# Redesigning a minibinder for a Bacillota cupin

The target is a cupin domain-containing protein from Bacillota.

Target sequence: MYGKGRAFTHCTLQPGCSIGFHLHENESETYYIYSGTGEFNDNGVISTVSAGDVTFTGAGEGHGLKNIGSEPLEFIALILYK

Starting binder: QKAMEIIAFVNKKLGLIFADITIYGDSEEVTKIHIKYQKILMELQGMGLSAKEVKKIIEEKLADYKDYYELNVYEINN

Structure prediction before any mutation:
């Protein structure tokens, strides 16, 4: 169980900043949105995320996240190997 | 703050490097920074490096972007 985790980090995007769309090959990535408002790209499907929302992107999939608000967008990122 | 304490606890239990990054600047440069940051951090896991060493390596590899991020790496046990 414990050997599968590769990153558990805190991240902040200032207003207007983004993580562009990108693919995950042999890992999944989960975002837990802690505060702020973001635009989440889920394999090309756009949605709005805010505090309390969780996203999941599996191996072979892609995602992106943009801060569309005026406050810092804070989230926790968990990367697990497949 | 509570989120940081939880993340620190989990990283300690998993034996993972605890890092925190803030991203500034325009979207194209920001995209490269975060993606590169994560790949480097994952490569360094399990190598027995100190927080200071990890921070130095990441900042050296992201030197072209030095004005677009702020990186902290933590010693979890102390």
């Amino acid at each position: 169980m414990y050997g599968k985790g590769r990153a558990f980090t805190h991240c902040t995007l200032q207003p207007g900043c983004s993580i562009g769309f990108h693919l995950h090959e042999n890992e999944s990535e989960t975002y837990y949105i802690y505060s702020g408002t973001g635009e989440f790209n889920d394999n090309g499907v756009i949605s709005t995320v805010s505090a309390g929302d969780v996203t999941f992107t599996g191996a072979g999939e892609g995602h992106g996240l943009k801060n569309i608000g005026s406050e810092p967008l804070e989230f926790i990122a968990l990367i697990l190997y497949k | 703050q509570k989120a940081m304490e939880i993340i620190a606890f989990v990283n300690k239990k998993l034996g993972l490097i605890f890092a925190d990054i803030t991203i500034y600047g325009d979207s194209e440069e920001v995209t490269k920074i975060h993606i590169k940051y994560q790949k480097i951090l994952m490569e360094l896991q399990g190598m027995g490096l100190s927080a200071k060493e990890v921070k130095k390596i990441i900042e050296e590899k992201l030197a072209d972007y030095k004005d677009y991020y702020e990186l902290n790496v933590y010693e979890i046990n102390n």

All structures here are computed, and every verdict on binding comes from a predicted score for the interface, not from a measurement.

## The binder's strand and its neighbours

What does D20S/I23L/H34Y do? The binder's Asp20 hydrogen-bonds to target His10, Ile23 pairs its backbone with target Thr12 and Gln14 while resting on Leu13, and His34 touches target Ile19. The combination is predicted to boost binding and becomes the working design. Ser20 and Leu23 keep the old contacts, while Tyr34 adds target Phe75 and hydrogen bonds to Glu29 and Tyr31. The ring's longer reach may help, but no replacement is tested alone.

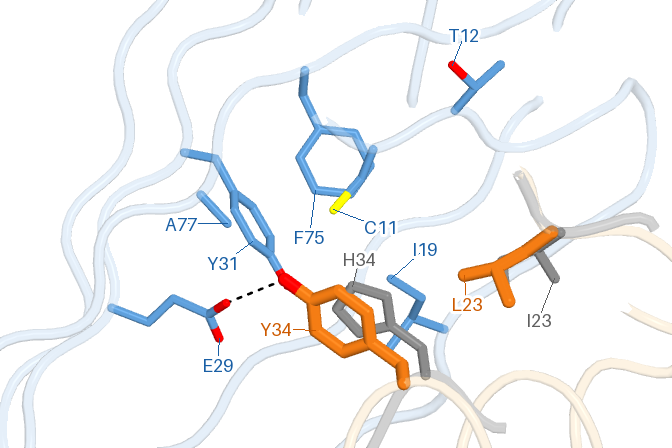
H34Y and I23L near target Thr12, Ile19, Glu29 and Tyr31, with old side chains gray, new ones orange and target residues blue. In every panel, a dashed line is a polar contact in that particular model; the discussion ignores those that don't recur across predictions.

How about L16Q/S20P/Q38N/Q45M? Binder Leu16 and Gln45 both contact target Arg6, Ser20 bonds to target His10, and Gln38 to target Glu29. The modelled interface deteriorates. Pro20 only grazes His10, Asn38 and Met45 lose their predecessors' hydrogen bonds, and binder Ala19 stops pairing with the target. Proline may be distorting the strand.

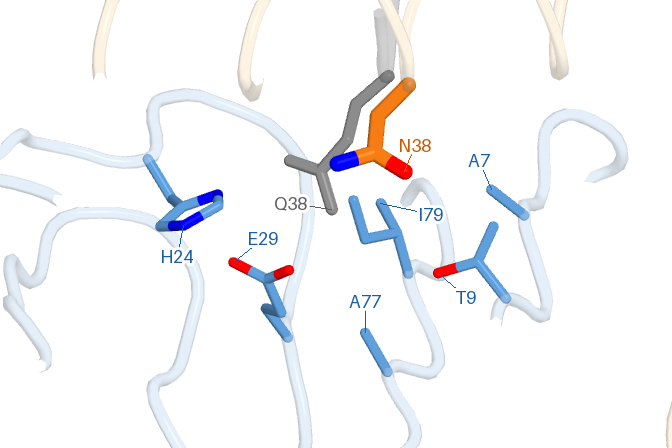
Q38N beside target Ala7, Glu29 and Ile79.

Next, what happens with I6L/S20H/T22Y? The binder's Ile6 has no lasting target contact, Ser20 meets target His10, and Thr22 lies against target Thr12 and Gln14. Predicted affinity decreases sharply, and the binder cannot be placed reliably. Two new rings might crowd the paired strands, though there are no trustworthy contacts to check.

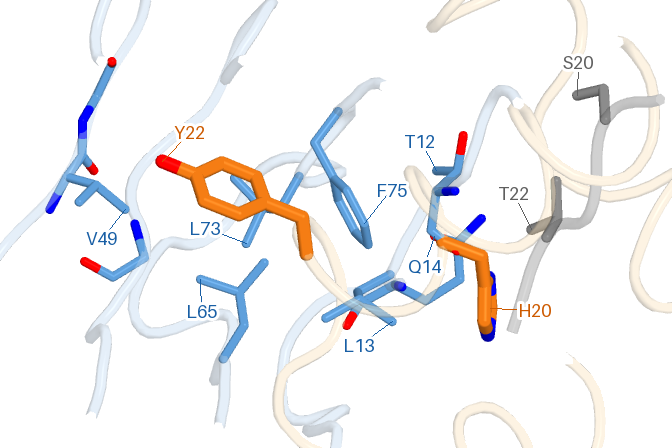
T22Y and S20H laid onto the earlier design's pose, with target Thr12, Leu13 and Gln14.

And S20V/V30L/T31Q? Alongside Ser20, this changes binder Val30, which covers target Cys17 through Ile19, and Thr31, which bonds to the backbone of target Gly20. The candidate is far inferior by the score, again without a dependable pose. All three side chains grow, so crowding is plausible.

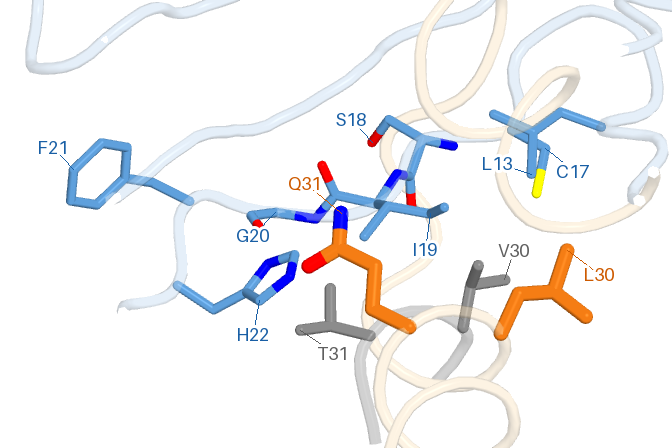
V30L and T31Q laid onto the earlier design's pose, near target Cys17, Ser18, Ile19 and Gly20.

## The two helices

Where does K2E/I7P/S27T/Q38N lead? Binder Lys2 brushes the target's Tyr34, Ile7 sits on target Phe8, His10 and Ile76, Ser27 touches target Ser18, and Gln38 bonds to target Glu29. Predicted affinity hardly moves, so the working design stays. Pro7 gives up most of its packing, but Thr27 bonds to Ser18, and binder Asn38, Leu41 and Met42 reach target Ala7. Gains may be offsetting losses.

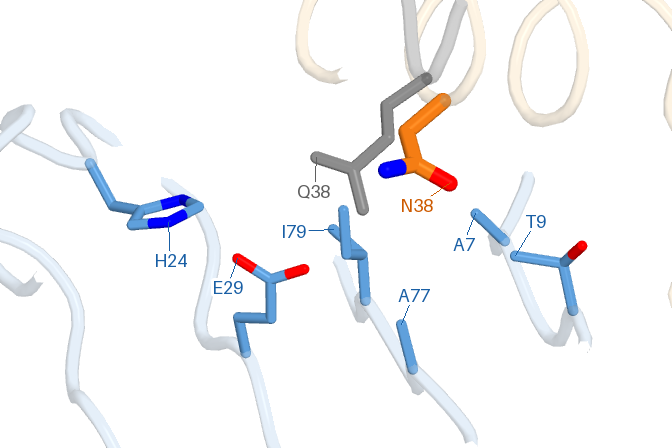
Q38N among target Ala7, Thr9, Glu29 and Ile79.

What follows from N11A/Y34H/K36M? The binder's Asn11 bonds to the backbone of target Phe8, its Tyr34 bonds to target Glu29 and Tyr31, and Lys36 makes no regular contact. The score is level. Ala11 loses its bond, while His34 keeps target Ile19, Phe75 and Tyr31 but drops Glu29. Tyrosine alone may therefore not account for the earlier gain.

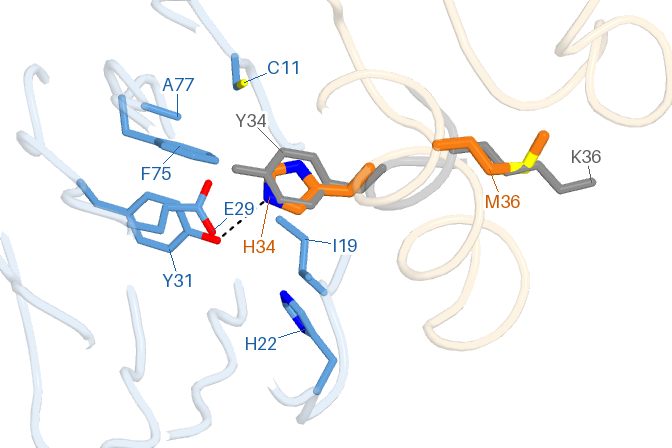
Y34H and K36M, shown with target Ile19, Glu29, Tyr31 and Phe75.

How does L16F/S20Q/I35T fare? Binder Leu16 leans on target Arg6, Ser20 on target His10, and Ile35 on target His22. It is expected to reduce affinity greatly, and no credible pose emerges. Position 20 again comes under suspicion, since glutamine may be too long there, but either other replacement could contribute.

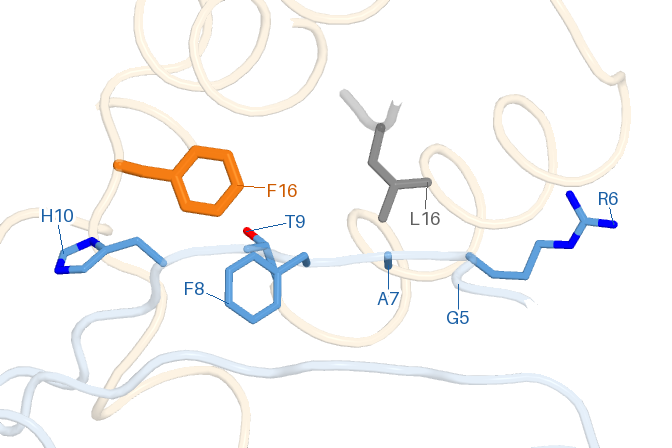
L16F laid onto the earlier design's pose, beside target Arg6, Ala7 and Phe8.

## From the first helix to the end of the strand

Consider N11S/L16R/L23K: what changes? The binder's Asn11 and Leu16 contact target Phe8 and Arg6 respectively, and Leu23 rests on target Leu13. The modelled interface deteriorates badly. Ser11 just skims Phe8, Arg16 finds no stable partner, and Lys23 keeps the backbone pairing and the Leu13 contact. A charge beside that hydrophobic residue is probably costly, and Arg6 may also repel the new arginine.

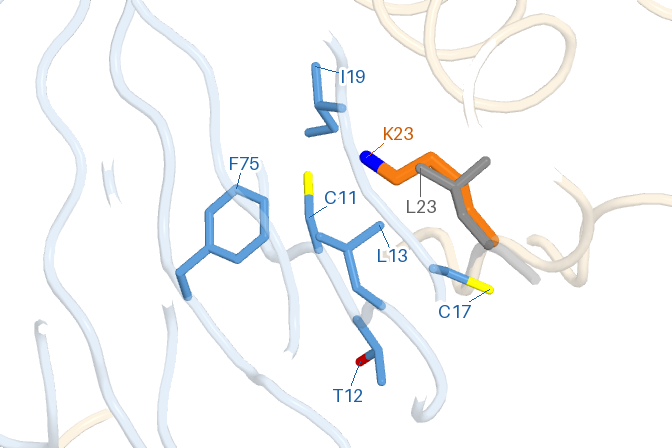
L23K near target Leu13, Cys17, Ile19 and Phe75.

What comes of A3M/N11L/Q45W? Binder Ala3 touches the target's Tyr34, while Asn11 and Gln45 bond to the target backbone at Phe8 and Arg6. Predicted binding holds steady. Trp45 spreads over target Gly5 through Ala7, but binder Val10 and Leu16 lose contacts nearby. The added bulk seems to trade one contact for another.

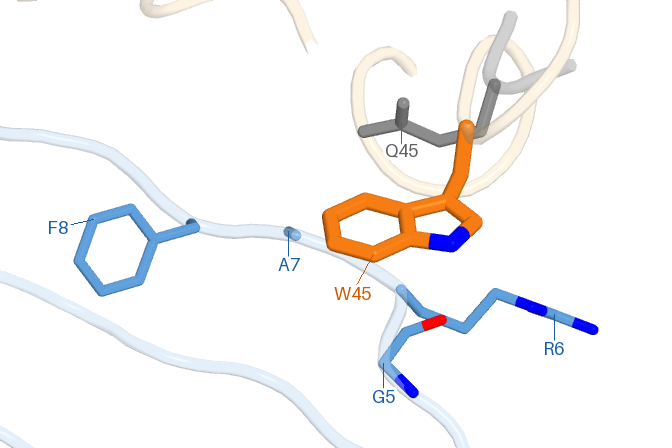
Q45W alongside target Gly5, Arg6 and Ala7.

What about I21V/L23A/Q45F? The binder's Ile21 and Leu23 pair with the target strand and cover its Cys11 and Leu13, and Gln45 bonds to target Arg6. This set is predicted to diminish binding. Val21 keeps its contacts and Phe45 lies on Arg6, but Ala23 loses both Leu13 and its backbone bonds. Alanine is probably too small to hold that end of the strand.

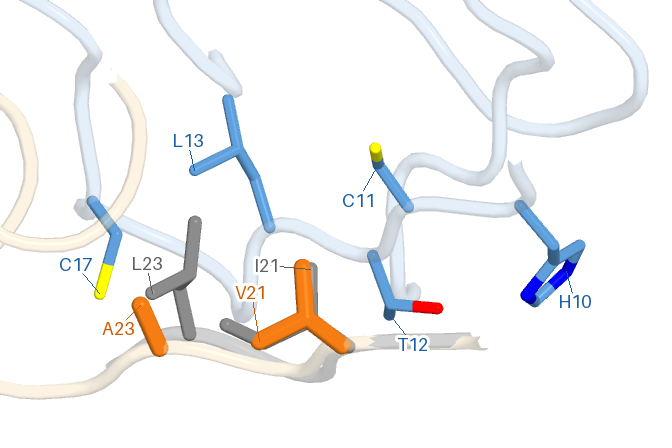
I21V and L23A facing target Cys11, Thr12 and Leu13.

How does M4I/L23I/G25E compare? Binder Met4 touches target His10, Leu23 meets target Leu13, and Gly25 grazes target Cys17. It is inferior by the score. Ile23 keeps the pairing and adds Cys17, but binder Val30 loses Cys17 and Ala19 loses a bond to target Thr9. Isoleucine branches closer to the backbone than leucine and may fit less well, though it is not the only change.

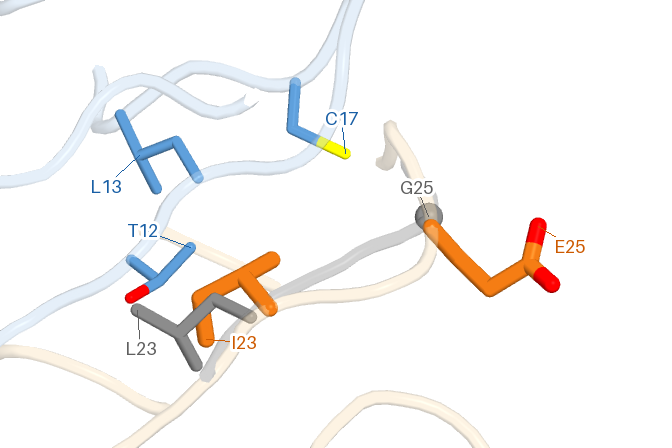
L23I and G25E near target Thr12, Leu13 and Cys17.

## The loops and the second helix

What is the effect of L16K/Y24F/Y34N? The binder's Leu16 contacts target Arg6, Tyr24 contacts target Gln14, and Tyr34 spans target Ile19, Glu29, Tyr31 and Phe75. Predicted affinity is about unchanged. Lys16 disengages, Phe24 keeps Gln14, and Asn34 retains only Ile19. Apparently neither the tyrosine's hydrogen bonds nor the leucine's packing is essential.

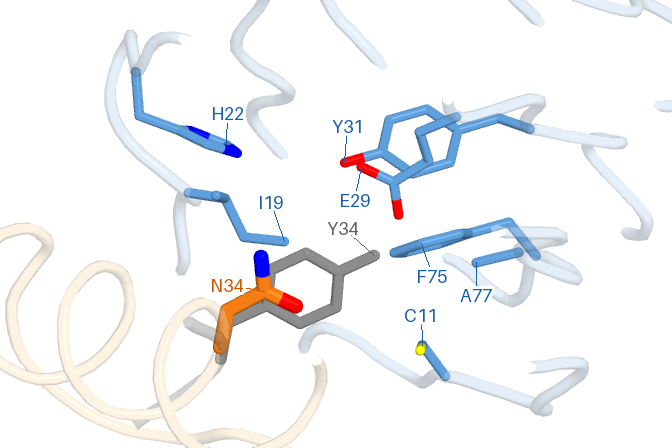
Y34N with target Ile19, Glu29, Tyr31 and Phe75.

And if the replacements are N11S/G25E/K36L/K66P? Binder Asn11 bonds to target Phe8, Gly25 brushes target Cys17, and neither lysine has a persistent target contact. Predicted affinity increases, making this the working design. The new side chains scarcely meet the target, although binder Leu23 takes over target Ile19 from Val30. The contacts do not explain the gain, but Ser11 and Glu25 now look less likely to have caused the earlier losses.

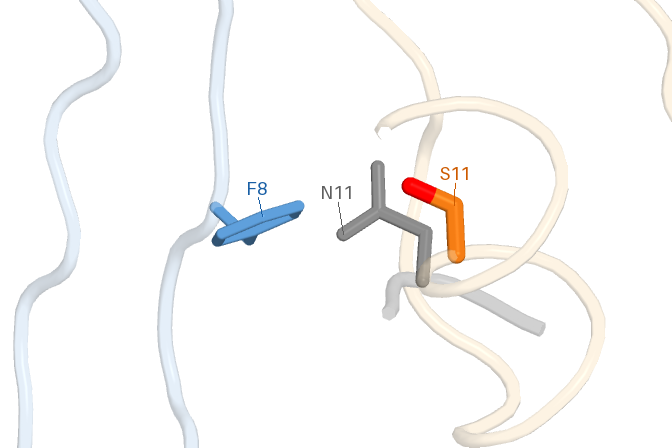
N11S next to target Phe8.

Where does L16Y/I21F/L23M/Y34K land? Binder Leu16 now only skims target Gly5 and Phe8, Ile21 covers target Cys11, Leu23 covers target Leu13 and Ile19, and Tyr34 bonds to target Glu29. Predicted binding drops steeply. Tyr16 bonds to target Arg6, Met23 keeps its contacts, and Lys34 forms a salt bridge with Glu29 and bonds to target His22 and His24. Phe21, however, loses Cys11. Its ring may not fit, and confining a lysine may cost more than its bonds repay.

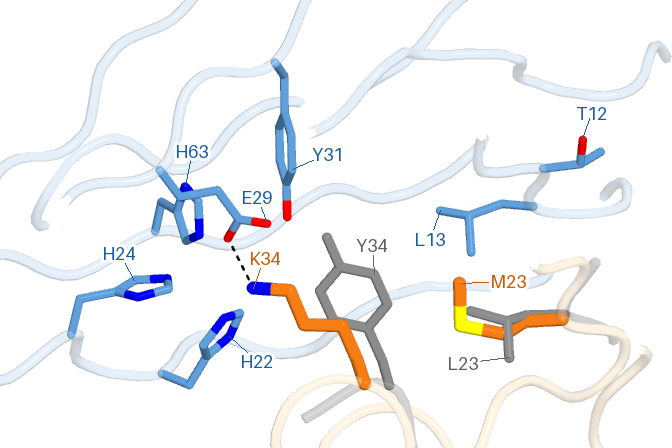
Y34K and L23M with target Leu13, His22, His24 and Glu29.

What does S11Y/D26S/T31S bring? The binder's Ser11 lightly touches target Phe8, Asp26 grazes target Gly16 and Ser18, and Thr31 both bonds to and rests on target Gly20. The candidate is much inferior by the score. Tyr11 finds no partner, Ser26 bonds to Ser18, and Ser31 keeps its bond but loses the packing. Binder Leu23 also lets go of target Ile19, so looser packing here may contribute.

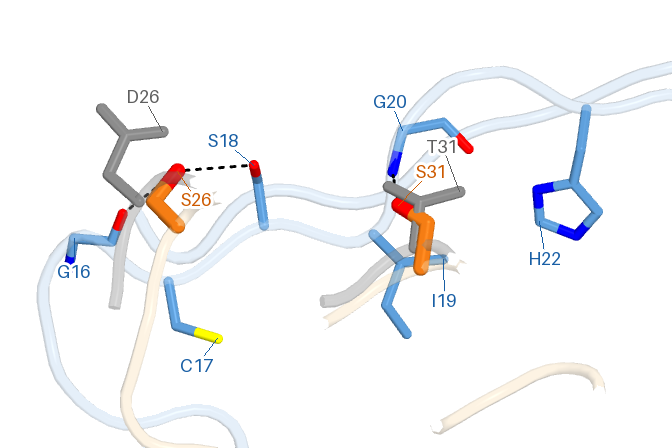
T31S and D26S near target Cys17, Ser18 and Gly20.

How does the model treat A3V/S20D/Y24F? Binder Ala3 meets the target's Tyr34, Ser20 bonds to target His10, and Tyr24 lies on target Gln14. The modelled interface is no better or worse. Val3 adds target Ile76, Phe24 keeps Gln14, and Asp20 touches His10 without the bond. Either small polar residue seems acceptable at position 20.

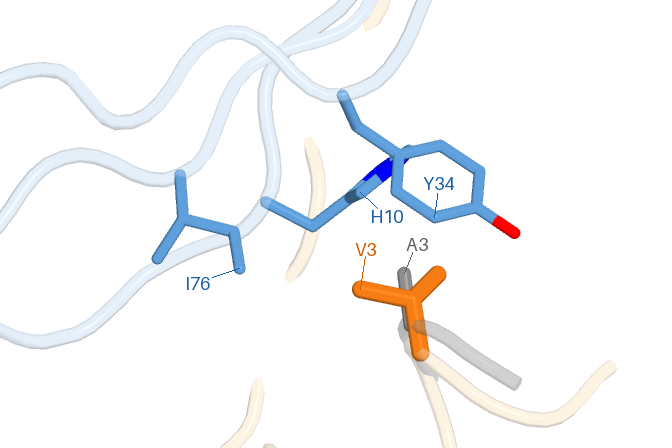
A3V beside target His10, Tyr34 and Ile76.

What happens with F9Y/Y37F/N78Q? The binder's Phe9 and Asn78 have no consistent target contact, while Tyr37 touches and bonds to target Thr9. The set is expected to enhance affinity and is carried forward. Phe37 keeps the packing, and binder Gln38 moves its hydrogen bond from target Glu29 to Thr9. Removing the hydroxyl may free Thr9 for that partner, though the other replacements could matter too.

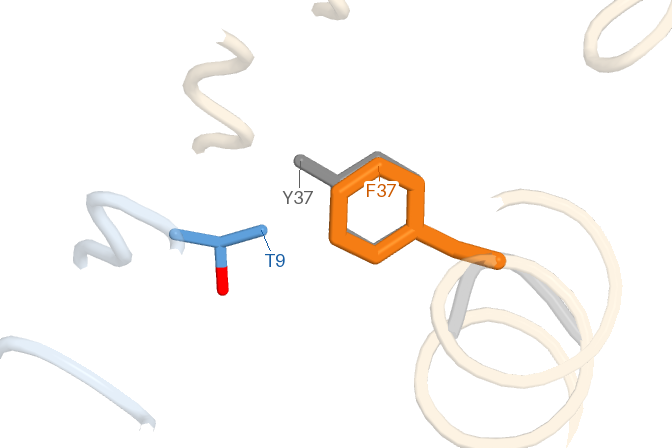
Y37F against target Thr9.

## The interface as a whole

That last candidate is the best overall, far superior to the start by the score and with a confidently modelled interface. It carries D20S/I23L/H34Y, N11S/G25E/K36L/K66P and F9Y/Y37F/N78Q.

Final binder: QKAMEIIAYVSKKLGLIFASITLYEDSEEVTKIYILFQKILMELQGMGLSAKEVKKIIEEKLADYPDYYELNVYEINQ

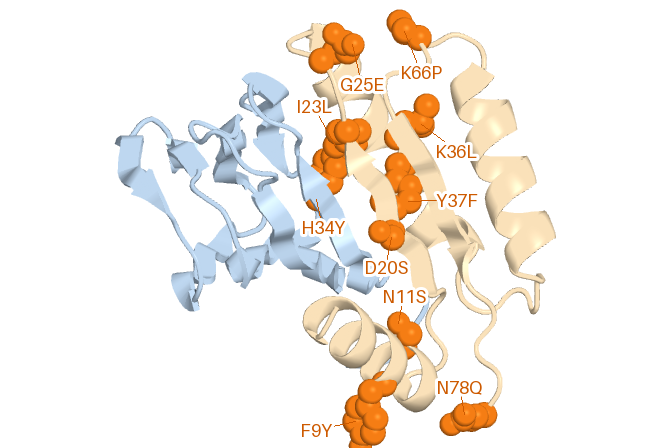
The final complex, with the target pale blue, the binder pale orange and side chains that differ from the start as orange spheres.

Because replacements always come in groups, the lessons for single positions are inferences. The predictions favor a binder strand whose positions 19, 21 and 23 pair with the backbone of target His10, Thr12 and Gln14. They favor a small polar side chain at 20, isoleucine at 21 over target Cys11, and leucine at 23 against target Leu13 and Ile19. Every candidate that replaces Leu23, or puts proline, valine, histidine or glutamine at 20, scores worse, as does the one with rings at both 16 and 21.

On the binder's second helix, the predictions favor keeping compact Val30 and Thr31 against target Cys17 and Gly20. The best model also sets Phe37 and Gln38 on target Thr9, and Met42 across target Ala7, Ile79 and Tyr81. Binder position 34 accepts neutral tyrosine, histidine or asparagine, whereas lysine appears only in a much poorer candidate. The first helix, which covers target Phe8 and His10, looks more forgiving. Above all, the predictions argue against disturbing the strand's fit, even in exchange for extra hydrogen bonds or a salt bridge elsewhere.